# Substitutions in a minibinder against SkfE

SkfE is the ATP-binding protein of a bacterial exporter for the peptide SkfA. The site addressed here combined a stretch of aromatic and aliphatic side chains with several charged ones, spread across helices, strands and loops.

Target sequence: MLARLSNVTKRYGRTEGVHDLSLELYPGQAVGLLGLNGSGKTTTLKLLAGMLFPTQGRVEVLGRPPRDNRGQIAYLSDADNLYAWMTPADAERFMRGLYPDFSPRRYRELLDFLEVPRQGYRAMSRGQRARLRLAMVLAREARLFLLDEPLSGIDVISRDRILKSLVLEWREEACLVLSTHEVSEAEGIFERVLLLREGRLAMDALAEDLRAKGQSVKDAFIEVLS

Starting binder, 88 residues: SSELLKEVIKILKKVMKKELNPEAYKLAKKMLDKPNLTAAELLERAEIILFNPGNNEIAKNFVLALEKFVFNGDEKALEEFIEEAKKQ

Folding the sequences together gives this model.
């Protein structure tokens, strides 16, 4: 077992981001964290990344609090403007200085594969910015990848190619968690799906078990939400 | 308050200069040069910049205090952090 949430609640004043959430993550999995906007996806990822403390319950990564294992966690935020002044070369130098496990070779290959222009972040389109941020995170050799809505602005063919390549390369020792509110974006790469509804875990299923029943991941998502 | 956040940012920059190599420090400092940076934004950027706060007690206490302020409105936690950090 790579990570665990045990009866986790996170409150923001009077609002609960997640409520009594329990789940486990394992090495070699590509996990879809699904749900509508406001269902608790970002809160769940930030708890696993050690960017939030639970109000109740416990979060563990590699058997310890996430903040004790941050070197094994790569988190992609949906925030757009953190790197507004950086070129891809600046981003490389920044990531090398922060993360010993950052691979410059993999980063440059990802920049080429994702067709990231060699210009300043502010001059990039939204999709180009998303692809740069993705390259920065995926060049890490982490045990847990937490990607919050990572495929916005990336075309379907490139998106599928990147996710399949990363899953194949990291399956034995890493877990990939990808959040989305549009299931069809990436359903083909998920081995397991976790569906959140109003801060609670509504479904935890293997994609192969859904297929054995004649369901797609999208069908199961719609059924649970109806 | 904005005055408490300004003091916290000064302390963070001092920690960053000590903990990061010069190129990483220069780039990280630019991340903090946003006018009217909110506490929530500061926490997010600090979490990215302070990769391993467990290696620096001030950095660890900074993140803990800032989270209490952002999510619980605990202004006293920031004041206590500032006081402790100034003793160094």
């Amino acid at each position: 077992m790579l990570a665990r949430l045990s009866n986790v609640t996170k409150r923001y004043g009077r609002t609960e981001g997640v409520h009594d959430l329990s789940l486990e993550l394992y090495p070699g999995q590509a996990v879809g964290l699904l749900g509508l906007n406001g269902s608790g996806k970002t809160t769940t990822l930030k708890l696993l990344a050690g960017m939030l403390f639970p109000t109740q319950g416990r979060v563990e990564v590699l058997g310890r609090p996430p903040r004790d294992n941050r070197g094994q966690i790569a988190y992609l935020s949906d925030a757009d403007n953190l790197y507004a002044w950086m070129t891809p070369a600046d981003a490389e130098r920044f990531m090398r200085g922060l993360y010993p496990d950052f691979s410059p070779r993999r980063y440059r290959e990802l920049l080429d594969f994702l067709e990231v222009p060699r210009q300043g972040y502010r001059a990039m389109s939204r999709g180009q910015r998303a692809r740069l941020r993705l390259a920065m995170v995926l060049a890490r050799e982490a045990r847990l990848f937490l990607l919050d809505e990572p495929l916005s602005g990336i075309d379907v063919i490139s998106r599928d190619r990147i996710l399949k390549s990363l899953v194949l390369e990291w399956r034995e020792e890493a877990c990939l968690v990808l959040s989305t509110h549009e299931v069809s974006e990436a359903e083909g790469i998920f081995e397991r799906v976790l569906l959140l509804r109003e801060g609670r875990l509504a479904m935890d299923a293997l994609a192969e078990d859904l297929r054995a029943k004649g369901q797609s991941v999208k069908d199961a998502f719609i059924e649970v939400l109806s | 308050s904005s005055e408490l956040l300004k003091e916290v940012i000064k302390i963070l920059k001092k920690v960053m200069k000590k903990e990061l190599n010069p190129e990483a420090y220069k780039l990280a400092k630019k991340m903090l040069d946003k006018p009217n940076l909110t506490a929530a934004e500061l926490l997010e950027r600090a979490e990215i910049i302070l990769f391993n706060p467990g290696n620096n007690e001030i950095a660890k206490n900074f993140v803990l205090a800032l989270e209490k302020f952002v999510f619980n409105g605990d202004e006293k936690a920031l004041e206590e952090f500032i006081e402790e950090a100034k003793k160094q």

At the start, the binder's helix 2 lay against the target's Trp85, Arg93 and Phe94, helix 3 against its Met51, Leu82 and Tyr99, and helix 4 against its Lys10, Tyr12 and Phe53. All structures and effects on binding came from computational prediction, and none was measured. Each step altered the baseline, meaning the best binder up to that point, and was compared with it.

## Step 1: Arg24, Ile63 and Ile71

The binder received arginine in place of Ala24 and isoleucine in place of both Val63 and Phe71. On the target, the alanine had rested against Gly97, the valine had grazed Arg67, and the phenylalanine had covered Tyr12 and Leu52.

The combination was computed to be unfavorable. The variant could not be placed reliably, so no contacts were available to explain the loss.

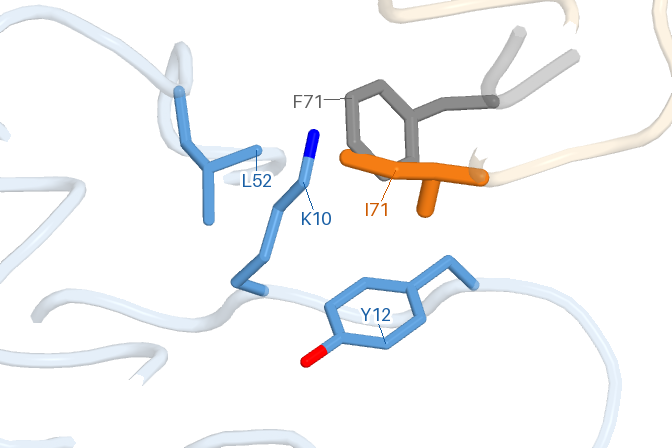
Isoleucine (orange) in place of Phe71 (gray), with the target's Lys10, Tyr12 and Leu52 (blue). The close-ups each come from a single predicted structure, whose polar contacts are dashed; the text goes by what most predictions agree on, which may be fewer bonds.

## Step 2: Met52, Val53 and Leu71

This step put methionine in place of Asn52, valine in place of Pro53 and leucine in place of Phe71. The asparagine had lacked a steady partner, the proline had brushed the target's Arg70, and the phenylalanine had met its Tyr12 and Leu52.

The result was a large predicted gain, and all three were carried forward. The binder shifted, and its Met52 lay against the target's Phe94 and Leu98 while making a backbone hydrogen bond to Arg70. The valine stayed peripheral, and the leucine kept only the target's Tyr12. Methionine's flexible, nonpolar chain plausibly suited its hydrophobic neighbors, though its share was not isolated.

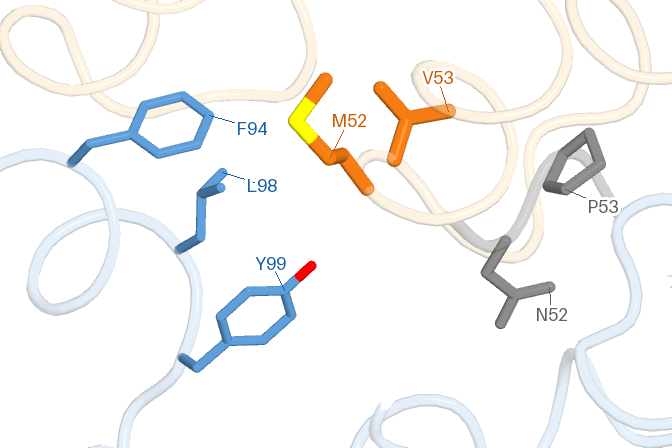
Methionine and valine in place of Asn52 and Pro53 near target Phe94, Leu98 and Tyr99, with the old binder laid onto the new pose.

## Step 3: Leu45, Ser60 and Asp67

Leucine went in place of Arg45, serine in place of Lys60 and aspartate in place of Glu67. On the target, the arginine had engaged Asn81 and Leu82, the lysine had touched Phe53 and Arg67, and the glutamate had met Tyr12 and formed a salt bridge with Lys10.

Predicted affinity was far lower, with no dependable binding arrangement. The shorter aspartate may have fallen short of the target's Lys10, but either accompanying substitution could also have been responsible.

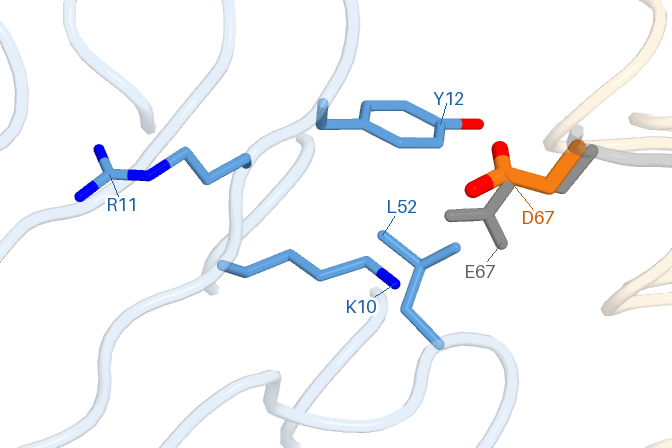
Aspartate in place of Glu67, laid onto the earlier pose beside target Lys10, Tyr12 and Leu52.

## Step 4: Leu28, Tyr50 and Ser55

The variant carried leucine in place of Ala28, tyrosine in place of Leu50 and serine in place of Asn55. The alanine had skimmed the target's Phe94, the original leucine had leaned on its Phe53 and Arg67, and the asparagine had hydrogen-bonded to its Arg67 and Asp68.

The set was predicted to diminish binding. Leu28 reached the target's Phe94 and Tyr50 hydrogen-bonded to its Arg67, but Ser55 made neither of the asparagine's bonds. That loss, or the tyrosine's bulk, may have outweighed the additions.

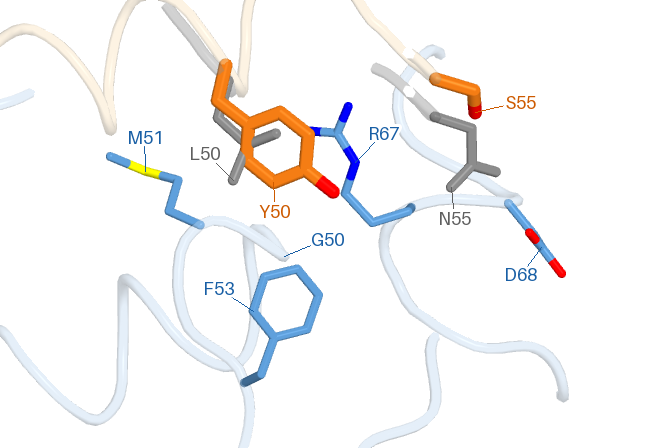
Tyrosine and serine in place of Leu50 and Asn55, with target Phe53, Arg67 and Asp68.

## Step 5: Leucine in place of Met31

Helix 2 took leucine in place of Met31, which had made only glancing contact with the target's Leu82 and Trp85.

This was computed to be favorable and entered the baseline. Leu31 settled against the target's Leu82, and the binder's Glu47 gained contact with target Leu52. The branched, less flexible side chain probably fitted this hydrophobic surface more snugly.

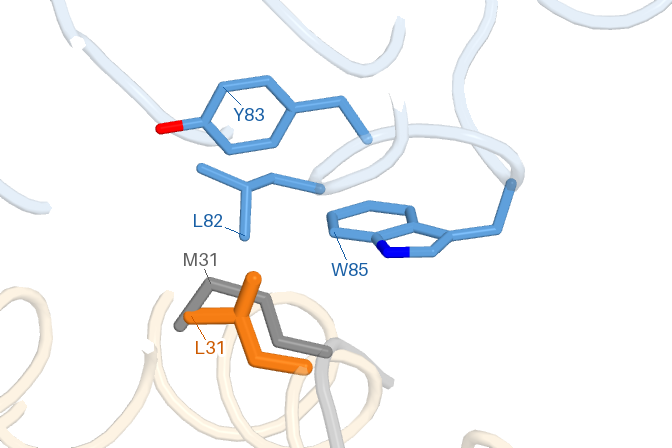
Leucine in place of Met31, with target Leu82, Tyr83 and Trp85.

## Step 6: Met31, Val50, Phe71 and Glu72

Methionine returned in place of Leu31 and phenylalanine in place of Leu71, alongside valine in place of Leu50 and glutamate in place of Asn72. Leu31 had touched the target's Leu82, Leu71 its Tyr12, and Leu50 its Met51, Phe53 and Arg67. Asn72 had no regular partner.

Predicted affinity was higher, and this variant became the baseline. Met31 and Val50 made only light contact, Phe71 kept the target's Tyr12, and Glu72 reached its Gly13. The binder's Ile48 gained the target's Met51 and Tyr75, perhaps because the smaller valine let helix 3 settle. The gain belonged to the group and did not show that restoring methionine helped.

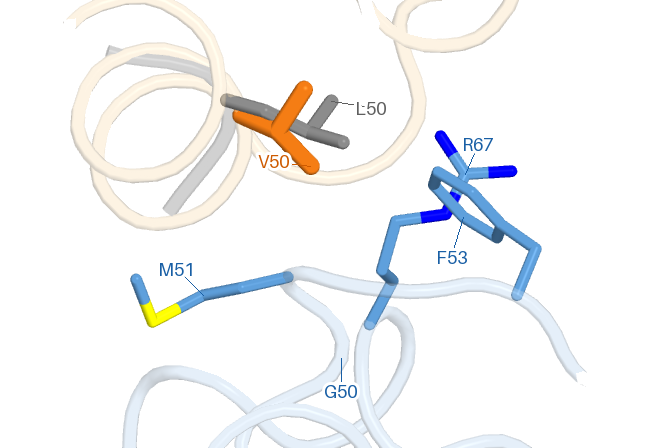
Valine in place of Leu50, with target Gly50, Met51, Phe53 and Arg67.

## Step 7: Tyr30, Asp55 and Leu60

Next came tyrosine in place of Lys30, aspartate in place of Asn55 and leucine in place of Lys60. Lys30 had rested on the target's Trp85 and Lys60 on its Phe53 and Arg67, while Asn55 had touched that arginine and hydrogen-bonded to the neighboring Asp68.

A large predicted loss followed. Tyr30 and Leu60 kept the old partners, and Asp55 formed a salt bridge with the target's Arg67 but brought negative charge close to its Asp68. Repulsion there may have contributed, as may the separation of binder Leu27 from target Trp85 and Arg93.

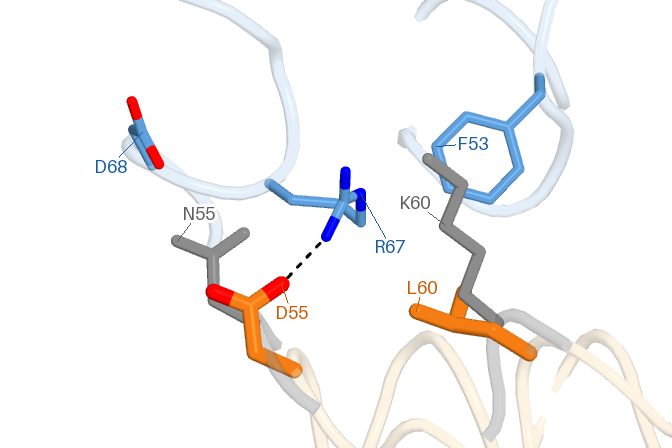
Leucine and aspartate in place of Lys60 and Asn55, with target Phe53, Arg67 and Asp68.

## Step 8: Phenylalanine in place of Asn55

The only substitution was phenylalanine in place of Asn55, the loop residue that lay against the target's Arg67 and bonded to its Asp68.

In the prediction, it scored below the baseline. The ring still touched the arginine but could not supply the hydrogen bond. The binder's Gly54, Glu57 and Lys60 also lost interactions with target Arg67, suggesting that the surrounding polar network had been disturbed.

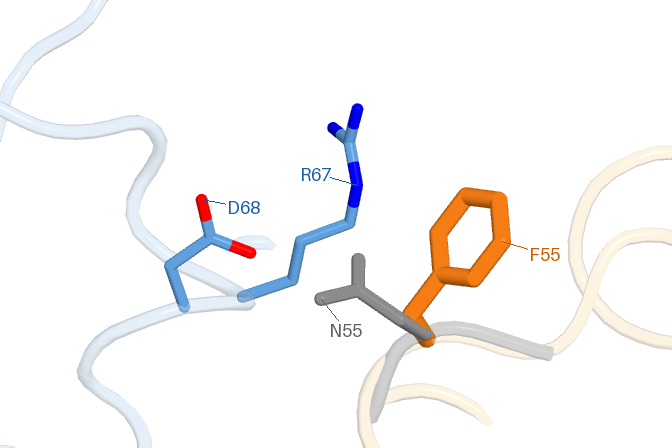
Phenylalanine in place of Asn55, with target Arg67 and Asp68.

## Step 9: Phe20, Ser34, Leu47 and Ser52

This step put phenylalanine in place of Leu20, leucine in place of Glu47, and serine in place of both Lys34 and Met52. Leu20 had touched the target's Leu98 and Lys34 had grazed its Asn81. Glu47 had paired with target Lys46 beside Met51 and Leu52, and Met52 had engaged target Arg70, Phe94 and Leu98.

The set was computed to be strongly unfavorable. Phe20 kept its partner and Ser34 remained marginal, but Leu47 gave up the salt bridge. Ser52 touched the target's Leu98 and Tyr99 without holding its Phe94 or Arg70. Losing both a charge pair and hydrophobic coverage was a likely cause.

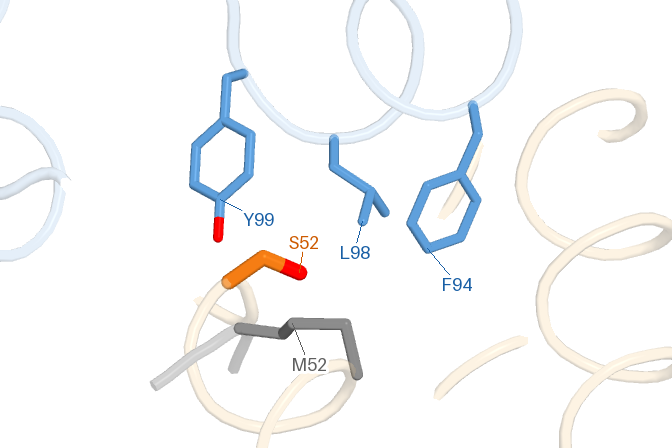
Serine in place of Met52, with target Phe94, Leu98 and Tyr99.

## Step 10: Arg28, His47 and Gly67

Arginine went in place of Ala28, histidine in place of Glu47 and glycine in place of Glu67. The alanine had sat at the edge of the target's Phe94, and the glutamates had formed salt bridges with its Lys46 and Lys10, respectively.

Predicted affinity was much lower, and the binder's position was uncertain. Removing both acids plausibly cost those bridges, and glycine may have loosened helix 4, but no reliable structure confirmed either idea.

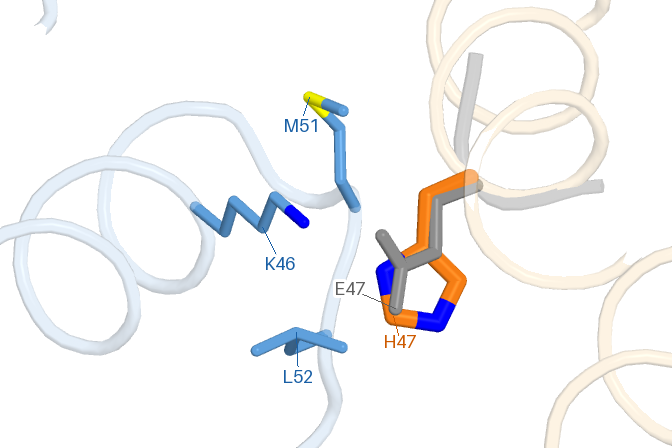
Histidine in place of Glu47, laid onto the earlier pose beside target Lys46, Met51 and Leu52.

## Step 11: Tyr34, His50 and Tyr52

The binder took tyrosine in place of both Lys34 and Met52, and histidine in place of Val50. The lysine had brushed the target's Asn81, the valine had skimmed its Gly50, Met51, Phe53 and Arg67, and the methionine had held its Arg70, Phe94 and Leu98.

The outcome was a predicted loss. All three made new hydrogen bonds: Tyr34 to the target's Asn81, His50 to its Met51, Arg67 and Arg70, and Tyr52 to its Tyr83. However, binder Phe51 left target Tyr99, and binder Gly54 lost its bond to target Arg67. The rings may have displaced more useful interactions than they added.

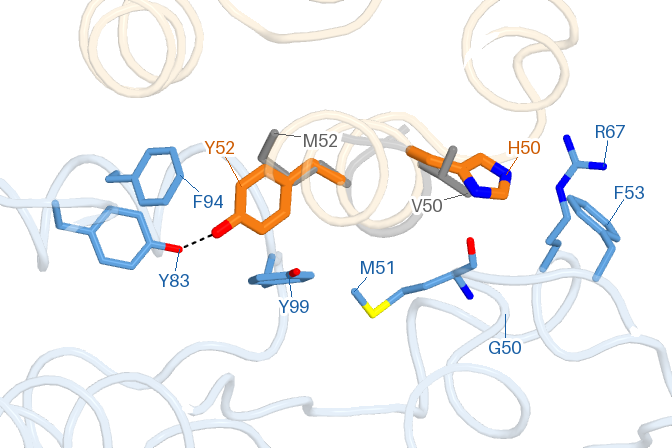
Tyrosine and histidine in place of Met52 and Val50, with target Met51, Arg67, Tyr83 and Phe94.

## Step 12: Leu30, Gly44, Tyr50 and Tyr64

This variant had leucine in place of Lys30, glycine in place of Glu44, and tyrosine in place of both Val50 and Leu64. Lys30 and Leu64 had rested on the target's Trp85 and Phe53, respectively. Glu44 had just reached its Ala79, and Val50 the surface around its Phe53.

These were predicted to diminish binding sharply. Leu30 kept its partner and Tyr50 engaged the target's Phe53 and Arg67, but Gly44 and Tyr64 had no lasting contacts. Every ring tried at binder position 50 had accompanied a loss, which suggested crowding, although none was tested alone.

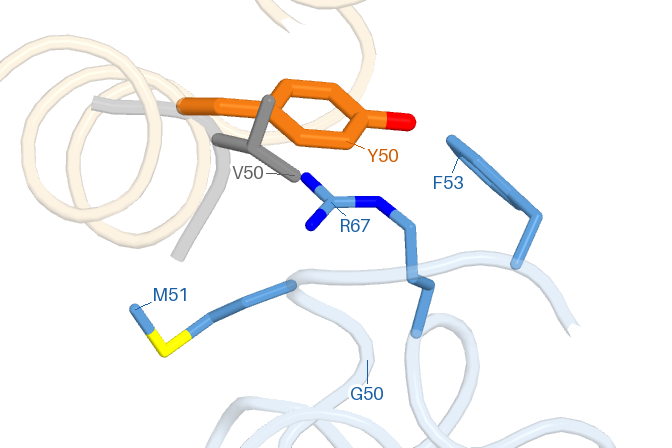
Tyrosine in place of Val50, with target Gly50, Met51, Phe53 and Arg67.

## Step 13: Glutamate in place of Lys60

Helix 4 received glutamate in place of Lys60, which had lain against the target's Phe53 and its similarly charged Arg67.

The charge reversal was computed to be unfavorable. Glu60 kept the aromatic contact and formed a salt bridge with the arginine, but the binder's Gly54 and Glu57 lost their own bonds to it. The new acid apparently competed for a partner that was already well served.

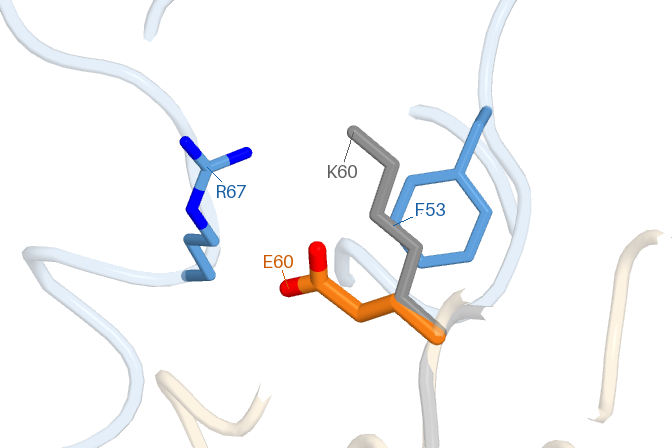
Glutamate in place of Lys60, with target Phe53 and Arg67.

## Step 14: Lysine in place of Asn55

Lysine was tried in place of Asn55, the neighbor of the target's Arg67 and hydrogen-bond partner of its Asp68.

Predicted affinity was about the same, and the baseline kept asparagine. Lys55 touched both residues and formed a salt bridge with the aspartate, while binder Glu67 lost contact with target Tyr12. One polar link seemed to stand in for another.

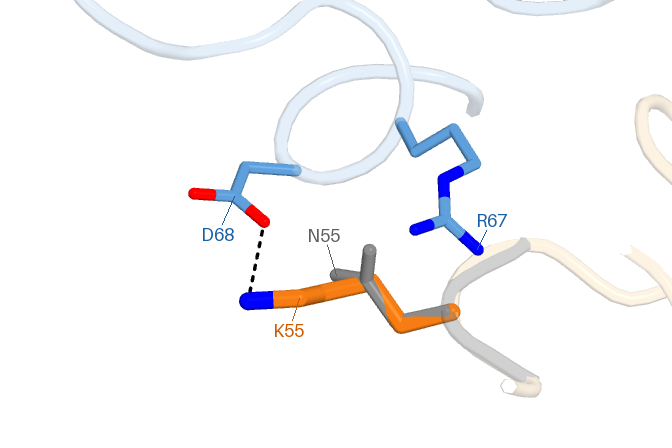
Lysine in place of Asn55, with target Arg67 and Asp68.

## Step 15: Tyrosine in place of Glu57

This step put tyrosine in place of Glu57, a helix 4 residue that had formed a salt bridge with the target's Arg67.

The modelled complex scored below the baseline. Tyr57 found no stable partner and other contacts were unchanged, so the missing salt bridge was the simplest explanation.

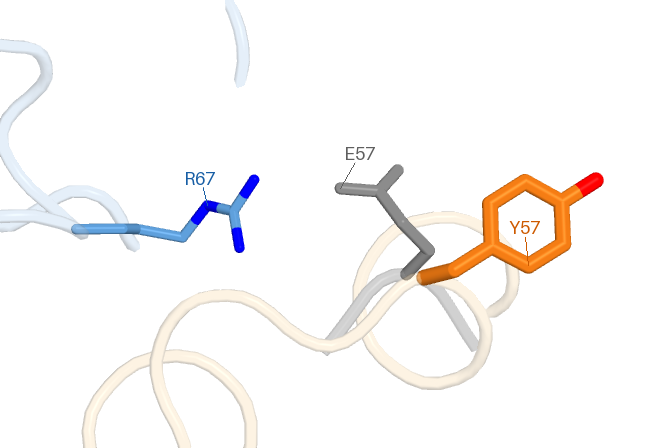
Tyrosine in place of Glu57, with target Arg67.

## Step 16: Methionine in place of Lys34

Methionine went in place of Lys34, a loop residue in faint contact with the target's Asn81.

The substitution was computed to be roughly neutral and was not kept. Methionine made the same slight contact, suggesting that the charge here mattered little.

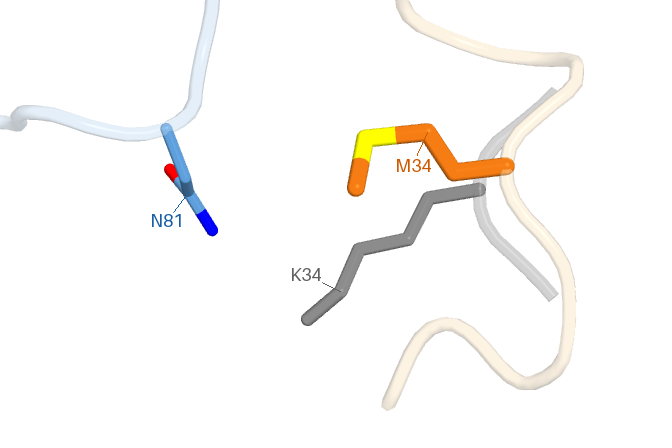
Methionine in place of Lys34, with target Asn81.

## Step 17: Threonine in place of Glu41

Helix 3 took threonine in place of Glu41, which had only grazed the target's Asn81.

Predicted binding was essentially unchanged, and the baseline stood. The shorter threonine made no consistent contact, so the glutamate had probably contributed little.

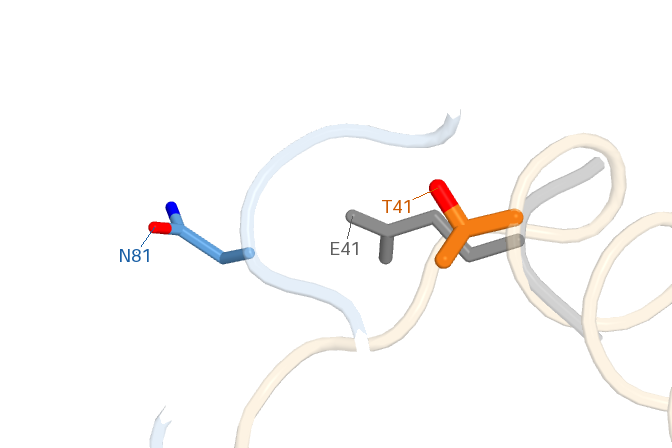
Threonine in place of Glu41, with target Asn81.

## Step 18: Glutamate in place of Gly54

The loop after helix 3 received glutamate in place of Gly54, whose backbone had hydrogen-bonded to the target's Arg67.

This brought a large predicted loss. Glu54 lacked that bond and merely skimmed the target's Arg67 and Arg70. Nearby backbone groups formed new bonds to those arginines, but the binder's Ile48 and Phe51 both left target Tyr75. Glycine probably allowed a loop shape that kept helix 3 seated.

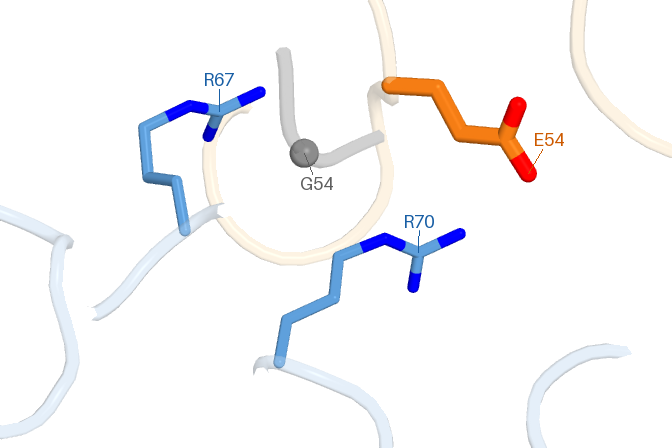
Glutamate in place of Gly54, with target Arg67 and Arg70.

## The resulting design

The best design came from step 6, and its predicted affinity was far higher than that of the start, with a confidently modelled interface. It carried valine in place of Leu50, methionine in place of Asn52, valine in place of Pro53 and glutamate in place of Asn72.

Final sequence: SSELLKEVIKILKKVMKKELNPEAYKLAKKMLDKPNLTAAELLERAEIIVFMVGNNEIAKNFVLALEKFVFEGDEKALEEFIEEAKKQ

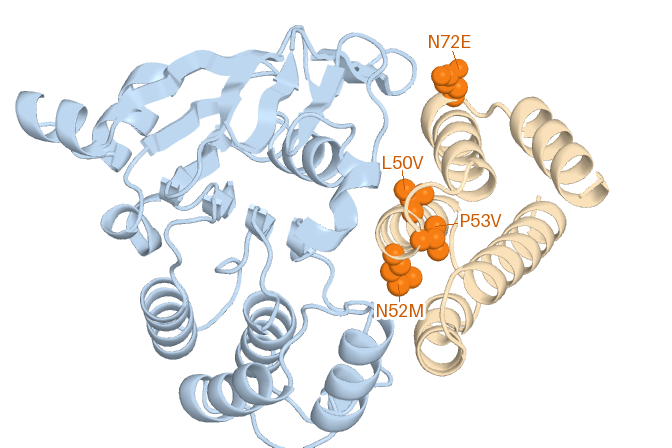
The final complex, with the target pale blue, the binder pale orange and side chains that differ from the start as orange spheres.

## What SkfE wanted from a binder

The predictions favored a hydrophobic center on helix 3, with methionine at position 52 against the target's Phe94 and Leu98, and Ile48 and Phe51 against its Met51 and Tyr75. On either side, binder Leu27 met target Trp85 and binder Leu64 met target Phe53. These preferences rested on contacts and grouped substitutions. Leucine at binder position 31 gave a predicted gain by itself but was not retested in the final design.

Single substitutions gave the clearest guidance around the target's Arg67 and Asp68. There the predictions favored a binder with glycine at 54, a hydrogen-bond donor such as asparagine or lysine at 55, glutamate at 57, and lysine over glutamate at 60. Grouped substitutions also supported glutamates at 47 and 67, facing the target's Lys46 and Lys10. Binder positions 34 and 41 each tolerated the replacement tested alone.

The predictions argued against adding an acid at binder position 54 or 60, or a ring at 55 or 57. Less directly, they disfavored aspartate at 55, rings at 50, and serine or tyrosine at 52. Extra hydrogen bonds and salt bridges repeatedly failed to improve predicted binding when they came at the expense of existing contacts.